User: A phenylalanine sits in a loop near the end of my target, a DsrE family protein from Acidiferrobacter thiooxydans, and I have a 64-residue minibinder to vary.

Target: MPTPTFFRGKVLKAVIEVDSAAPARWNYAVAVLSNIEKAFGKNPRRYRLELVAFGPGIRMLSIWSDAHNRMALTQLAAHGLKIRACHNAMLANHLTRKDIFAFARVVPAGVLEIARKEMQGYVALKP

Starting binder: MTPDERLKRILRIGNLSLEDALELRNRLEDVPDSPAAREAVIREYADEKGVSPDDAREIVRILQ

Co-folded model of the target and the binder:
């Protein structure tokens, strides 16, 4: 699929917000990210993508989540996705660093990470 | 050889998963943007994982 006209010649910077513990919502977030990559020809110079899990969404980043979710996130990360785990959400859910995927970076507060990315020119998207 | 093929070869030889490679990239995001600080993390990772520092540097270069 060709890149939509508006985005031709631009670098898309998007941060994906995940605040749900429901696997169906995780699957949708993964699908949205995959569709963005496809729309830009899977060319990592054309986009910068970050996912921030906070609130109940922190469970998406748990090593105890299902194998499909782990594989999907690993593959997206290998294609350039940066994955951030909200520390406040970890505390609220009784999760420590060892409970979170090693390829996810812990940030002090998920909403502040989202704000920081928006101040850097990222658009916030909530699947 | 493509970057993806080089990465797969490094991981196979080092008996590392893709998650292990992504862990290195994640560790480097926490360090100051200085060559010495980044090199220290790379060498620590290489020692921990049992791979050469050159292979660890190549992982970073490919995944950046």
């Amino acid at each position: 699929m060709p890149t939509p006209t508006f985005f031709r010649g631009k670098v898309l910077k998007a941060v994906i917000e995940v605040d749900s513990a429901a696997p169906a919502r995780w699957n949708y977030a993964v699908a949205v990210l995959s569709n963005i990559e496809k729309a830009f020809g899977k060319n990592p110079r054309r986009y910068r993508l970050e996912l921030v899990a906070f609130g109940p969404g922190i469970r998406m980043l748990s090593i105890w989540s299902d194998a499909h979710n782990r594989m999907a996130l690993t593959q997206l990360a290998a294609h350039g996705l940066k994955i951030r785990a909200c520390h406040n959400a970890m505390l609220a859910n009784h999760l420590t660093r060892k409970d979170i995927f090693a390829f996810a970076r812990v940030v002090p507060a998920g909403v502040l990470e989202i704000a920081r990315k928006e101040m850097q020119g990222y658009v916030a998207l909530k699947p | 050889m493509t970057p993806d093929e080089r990465l797969k070869r490094i991981l196979r030889i080092g008996n590392l998963s893709l998650e292990d490679a992504l862990e290195l990239r994640n560790r480097l995001e926490d360090v100051p943007d200085s060559p010495a600080a980044r090199e220290a993390v790379i060498r620590e990772y290489a020692d921990e994982k049992g791979v050469s520092p050159d292979d660890a540097r190549e992982i970073v270069r490919i995944l950046q």

What can we learn by mutating the binder?

Model: We can compare each variant with the parent, the best design so far. Structures and outcomes all come from modelling the interface, and none is measured.

User: What does L18I+L22E+R25L+N26D do?

Model: It is predicted to bind worse. These mutations make the binder's second helix more acidic, but neither parent nor variant docks convincingly, so there are no contacts to explain the drop.

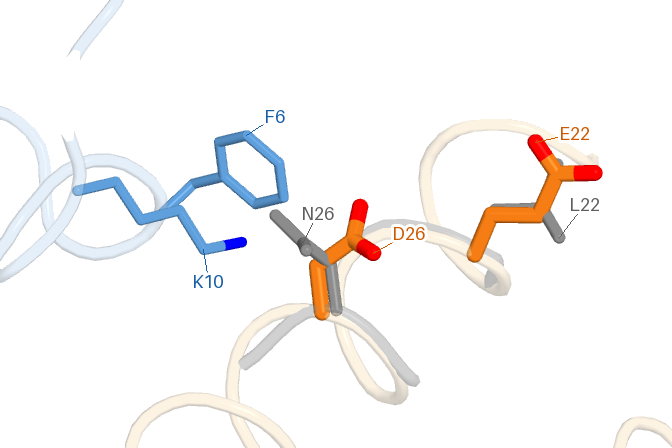
N26D and L22E are overlaid with target F6 and K10, with old side chains gray, new ones orange and target residues blue. In every panel, a dashed line is a polar contact in that particular model; the description keeps to bonds found in a majority of the models.

User: And L18K+E19Q+N26D+D30N?

Model: This set is computed to be unfavorable. It rearranges charges along helix 2 and the following loop, and the binder's placement remains uncertain.

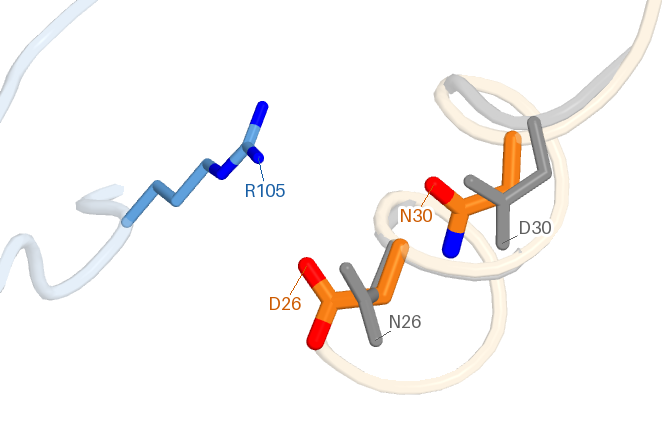
N26D and D30N are overlaid with target R105.

User: What about E19F+R25E?

Model: Worse binding is predicted. An aromatic ring and a charge reversal on helix 2 produce no dependable interface.

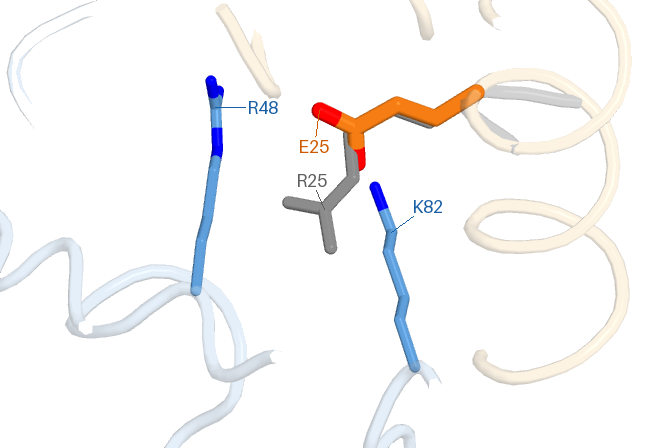
R25E is overlaid with target R48 and K82.

User: How does E19V+E23M+N26M+D30W fare?

Model: It is predicted to bind worse. Four polar side chains become hydrophobic, yet the binder finds no definite place to bury them.

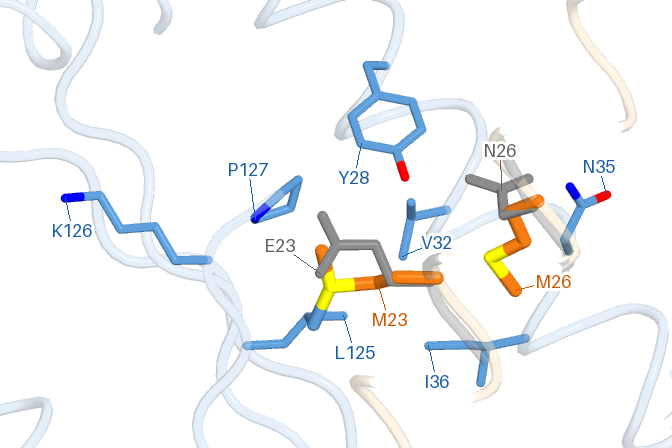
N26M and E23M are overlaid with target Y28, V32, N35, I36 and L125 to P127.

User: And L18I+L22F+R25M+E29Q?

Model: The computed effect is unfavorable. Helix 2 loses two charges and gains a ring, with no trustworthy contacts before or after.

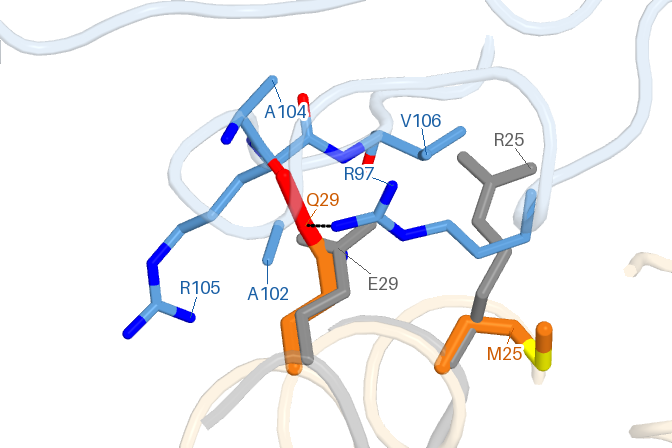
E29Q and R25M are overlaid with target R97, A102, A104, R105 and V106.

User: What happens with L18M+E23A+R25N?

Model: The model predicts worse binding. Shortening and neutralizing two side chains on helix 2 leaves the docking unresolved.

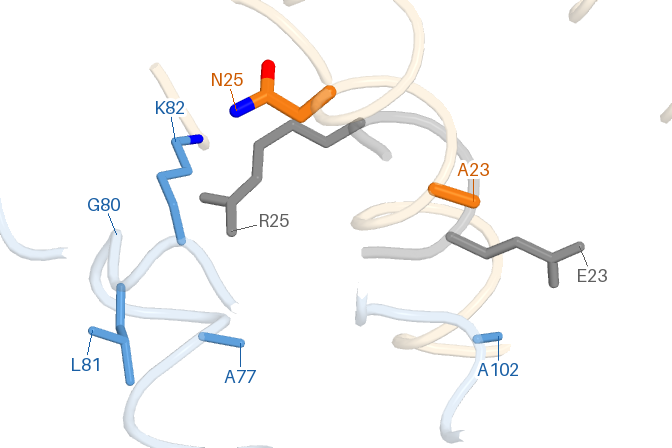
R25N and E23A appear with target A77, G80, L81, K82 and A102.

User: How about N26Y+E29Q+D30N?

Model: That is computed to be unfavorable. Two acids become amides near the end of helix 2, again without a reliable pose, so the starting design remains the parent.

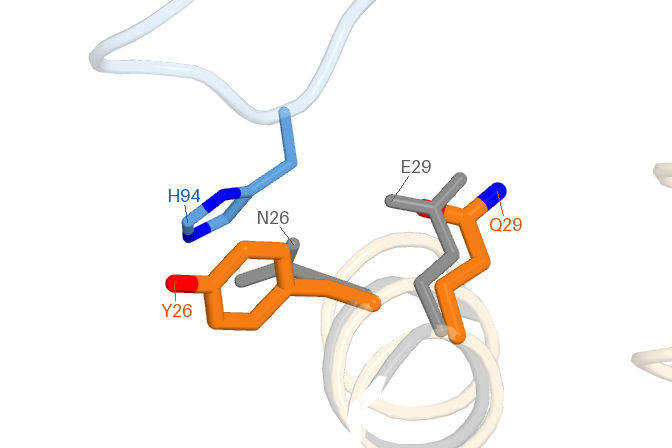
N26Y and E29Q are overlaid with target H94.

User: What does P3W+L7T+L22A do?

Model: It is predicted to bind better and becomes the parent, with a definite pose where there was none. On helix 1, binder W3 lies against target K42, P44, A78, H79 and G80. Its backbone hydrogen bonds to that of K42, and its side chain to the backbone of H79. Binder T7 also hydrogen bonds to target H79.

On helix 2, binder A22 nestles against target A77, A78 and F103. Tryptophan offers a broad surface and a hydrogen bond donor, while alanine may let the helices sit close, but this round cannot separate the three contributions.

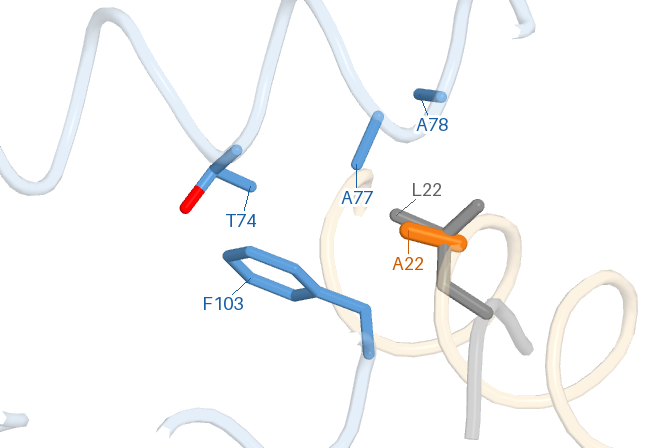
L22A appears with target T74, A77, A78 and F103.

User: And E19D+D30G?

Model: Much worse binding is predicted, and the pose becomes uncertain. In the parent, binder E19 rests on target F103, and binder D30, in the loop after helix 2, forms a salt bridge with target R105. Aspartate has less reach than glutamate, and glycine cannot pair with a charge, so either loss could matter.

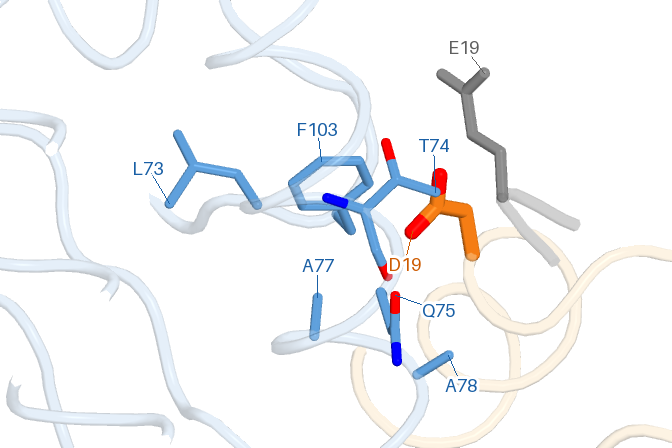
E19D is overlaid with target L73, T74, Q75, A77, A78 and F103.

User: What about R25L+N26V+R38M+D47E?

Model: This variant is predicted to bind far better and takes over as parent. Binder R25 touched target G80 and hydrogen bonded to its backbone, whereas L25 packs against target A78. Binder V26 gives up the asparagine's hydrogen bond to the backbone of target A102, but keeps the contact with F103 and the backbone hydrogen bond to R105. Packing against target R105 also shifts from binder D30 to E29.

Nonpolar side chains plausibly suit this alanine and phenylalanine patch, enough to offset the lost hydrogen bonds. Binder M38 and E47, on helix 3, make no lasting target contact, though an indirect contribution is possible.

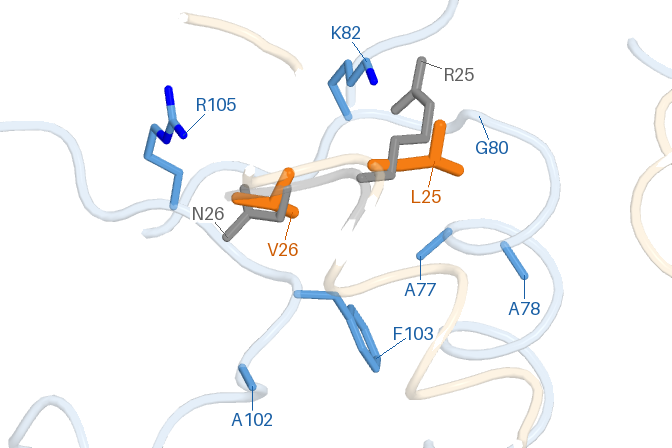
R25L and N26V appear with target A77, A78, G80, K82, A102, F103 and R105.

User: How does E19R+A21E+E29A compare?

Model: It is computed to be strongly unfavorable, with no reliable docking. Binder E29 lay against target K82 and R105 and formed salt bridges with R84 and R105, which alanine cannot do. The set also reverses the charge of binder E19, beside target F103, and enlarges binder A21, which only grazed target A78. The lost salt bridges are a plausible but unproven cause.

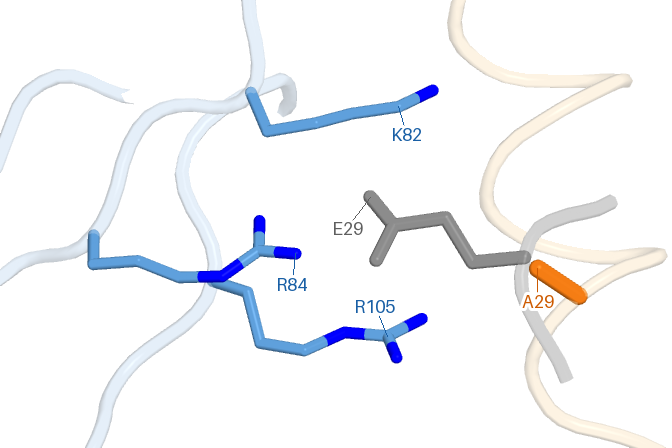
E29A is overlaid with target K82, R84 and R105.

User: And K8E+I59A?

Model: Better binding is predicted, so both mutations join the parent. Neither position, on helices 1 and 4, holds a contact with the target before or after. Binder T7 does gain packing against target A78 and H79, which may reflect a small shift of helix 1, but the contacts offer no direct explanation.

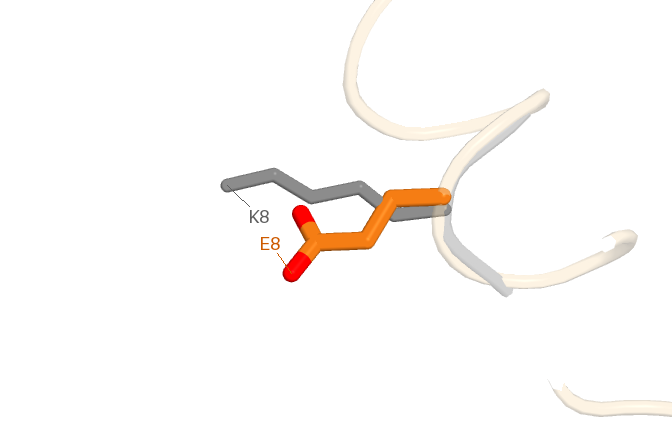
K8E is shown with no target residue near enough to draw.

User: What does W3D+A21G+A22E+Y45W do?

Model: It is predicted to bind far worse and loses its defined pose. Aspartate cannot cover target K42, P44, H79 and G80 as binder W3 did, and E22 brings a charge to the nonpolar spot on target A77, A78 and F103. Glycine at binder position 21 may also loosen helix 2, while binder Y45, on helix 3, had no persistent target contact to lose. No single mutation can be blamed.

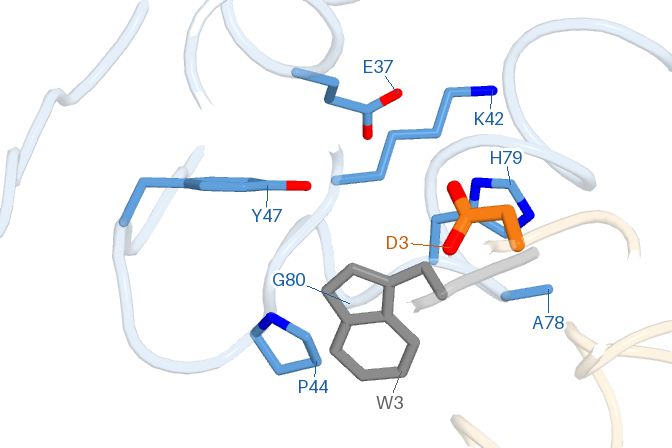
W3D is overlaid with target E37, K42, P44, Y47, A78, H79 and G80.

User: What about E19L+A21R+E23R?

Model: The computed effect is very unfavorable, and the docking is no longer clear. Binder E19 and E23 leaned on target F103 and A102, and binder A21 brushed target A78. Removing two acids and adding two arginines makes helix 2 much more positive, which may sit poorly near target K82, R84 and R105.

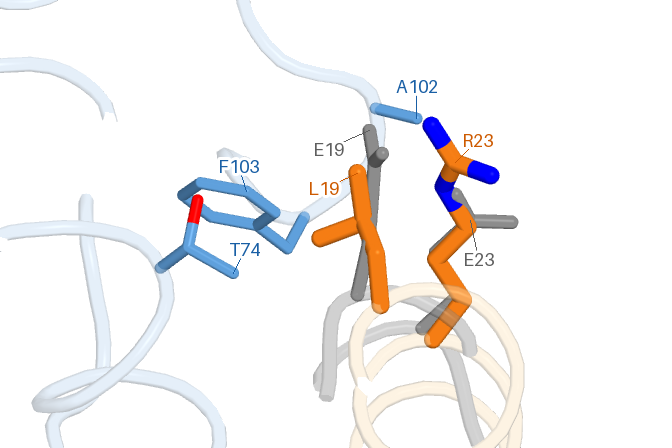
E19L and E23R are overlaid with target T74, A102 and F103.

User: And T7S+L18M+E23I+E29Y?

Model: Far worse binding is predicted, without a settled pose. Serine keeps the hydroxyl of binder T7 but lacks its methyl group for packing on target A78 and H79. Binder L18 and E23, which touched target A78 and A102, change shape, and tyrosine cannot make the salt bridges of binder E29. Any of these could contribute.

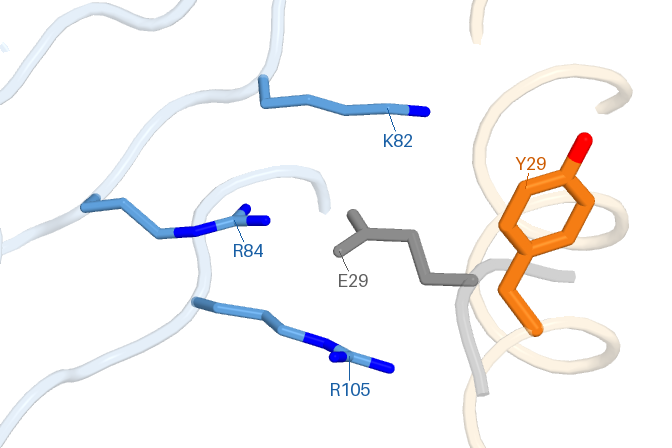
E29Y is overlaid with target K82, R84 and R105.

User: How does R6W+A22Y fare?

Model: This pair is computed to be highly unfavorable, and the placement becomes unreliable. Binder R6 lay against target P44, and binder A22 against target A77, A78 and F103. Tyrosine is probably too large for that space, consistent with the uncertain docking of every design with leucine, glutamate or phenylalanine there. The tryptophan may share the blame.

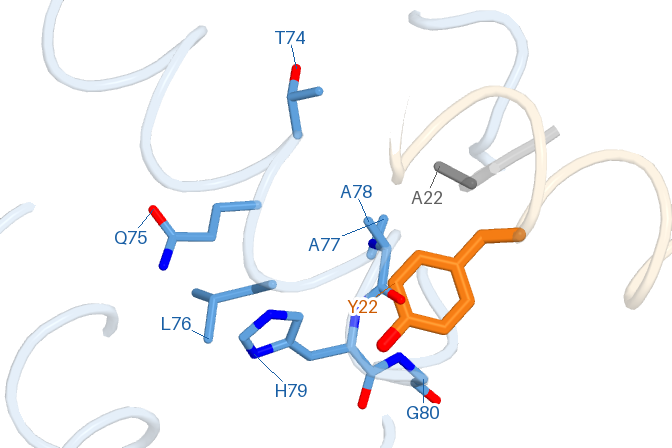
A22Y is overlaid with target residues T74 through G80.

User: What happens with D4N+E23T+E29S?

Model: It is predicted to bind much worse, with no convincing pose. Binder D4 formed a salt bridge with target K42, binder E29 paired with target R84 and R105, and binder E23 touched target A102. All three replacements are polar but neutral, which suggests that charge matters here.

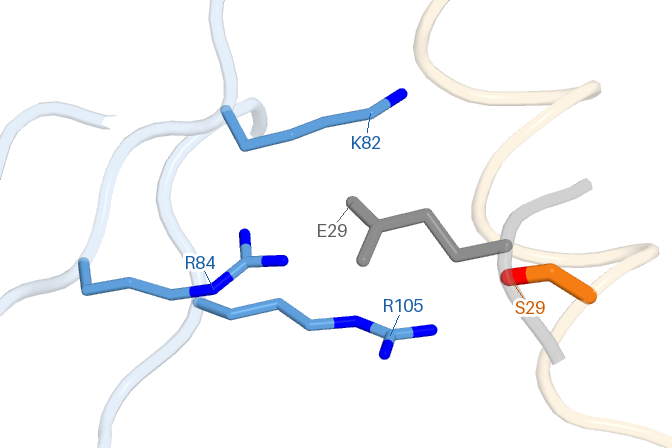
E29S is overlaid with target K82, R84 and R105.

User: Which design is best overall?

Model: The one carrying P3W+L7T+K8E+L22A+R25L+N26V+R38M+D47E+I59A. It is predicted to bind far better than the start, through a confidently modelled interface.

Its sequence: MTWDERTERILRIGNLSLEDAAELLVRLEDVPDSPAAMEAVIREYAEEKGVSPDDAREAVRILQ

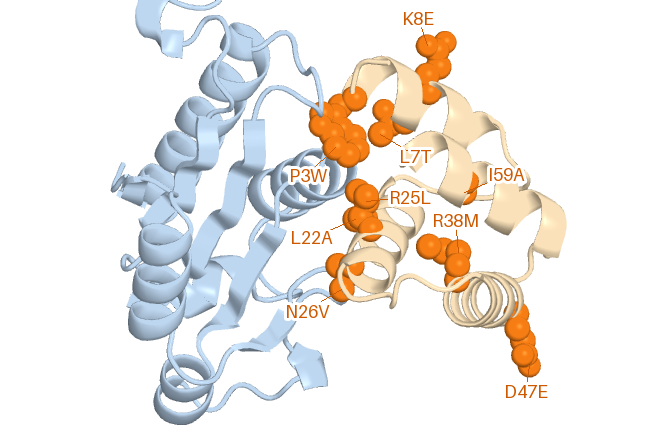
The final complex has the target in pale blue, the binder in pale orange and the mutated side chains as orange spheres.

User: So what does this target want from a binder?

Model: The predictions favor two helices covering a nonpolar patch, with acids at its edges. On helix 1, they favor a large aromatic, W3, across target K42, P44, H79 and G80, and a small hydrogen bonding residue, T7, at target H79. On helix 2, they favor a small A22 with hydrophobic L18, L25 and V26 over target A77, A78 and F103, flanked by binder E19 and E23. Binder D4 pairs with target K42, binder E29 with target R84 and R105, and binder D30 with target R105.

They disfavor bulk or charge at binder position 22, replacing the tryptophan with a small acid, neutralizing the salt-bridging acids and making helix 2 more positive. Since every round combines mutations, each preference for a single position remains an inference.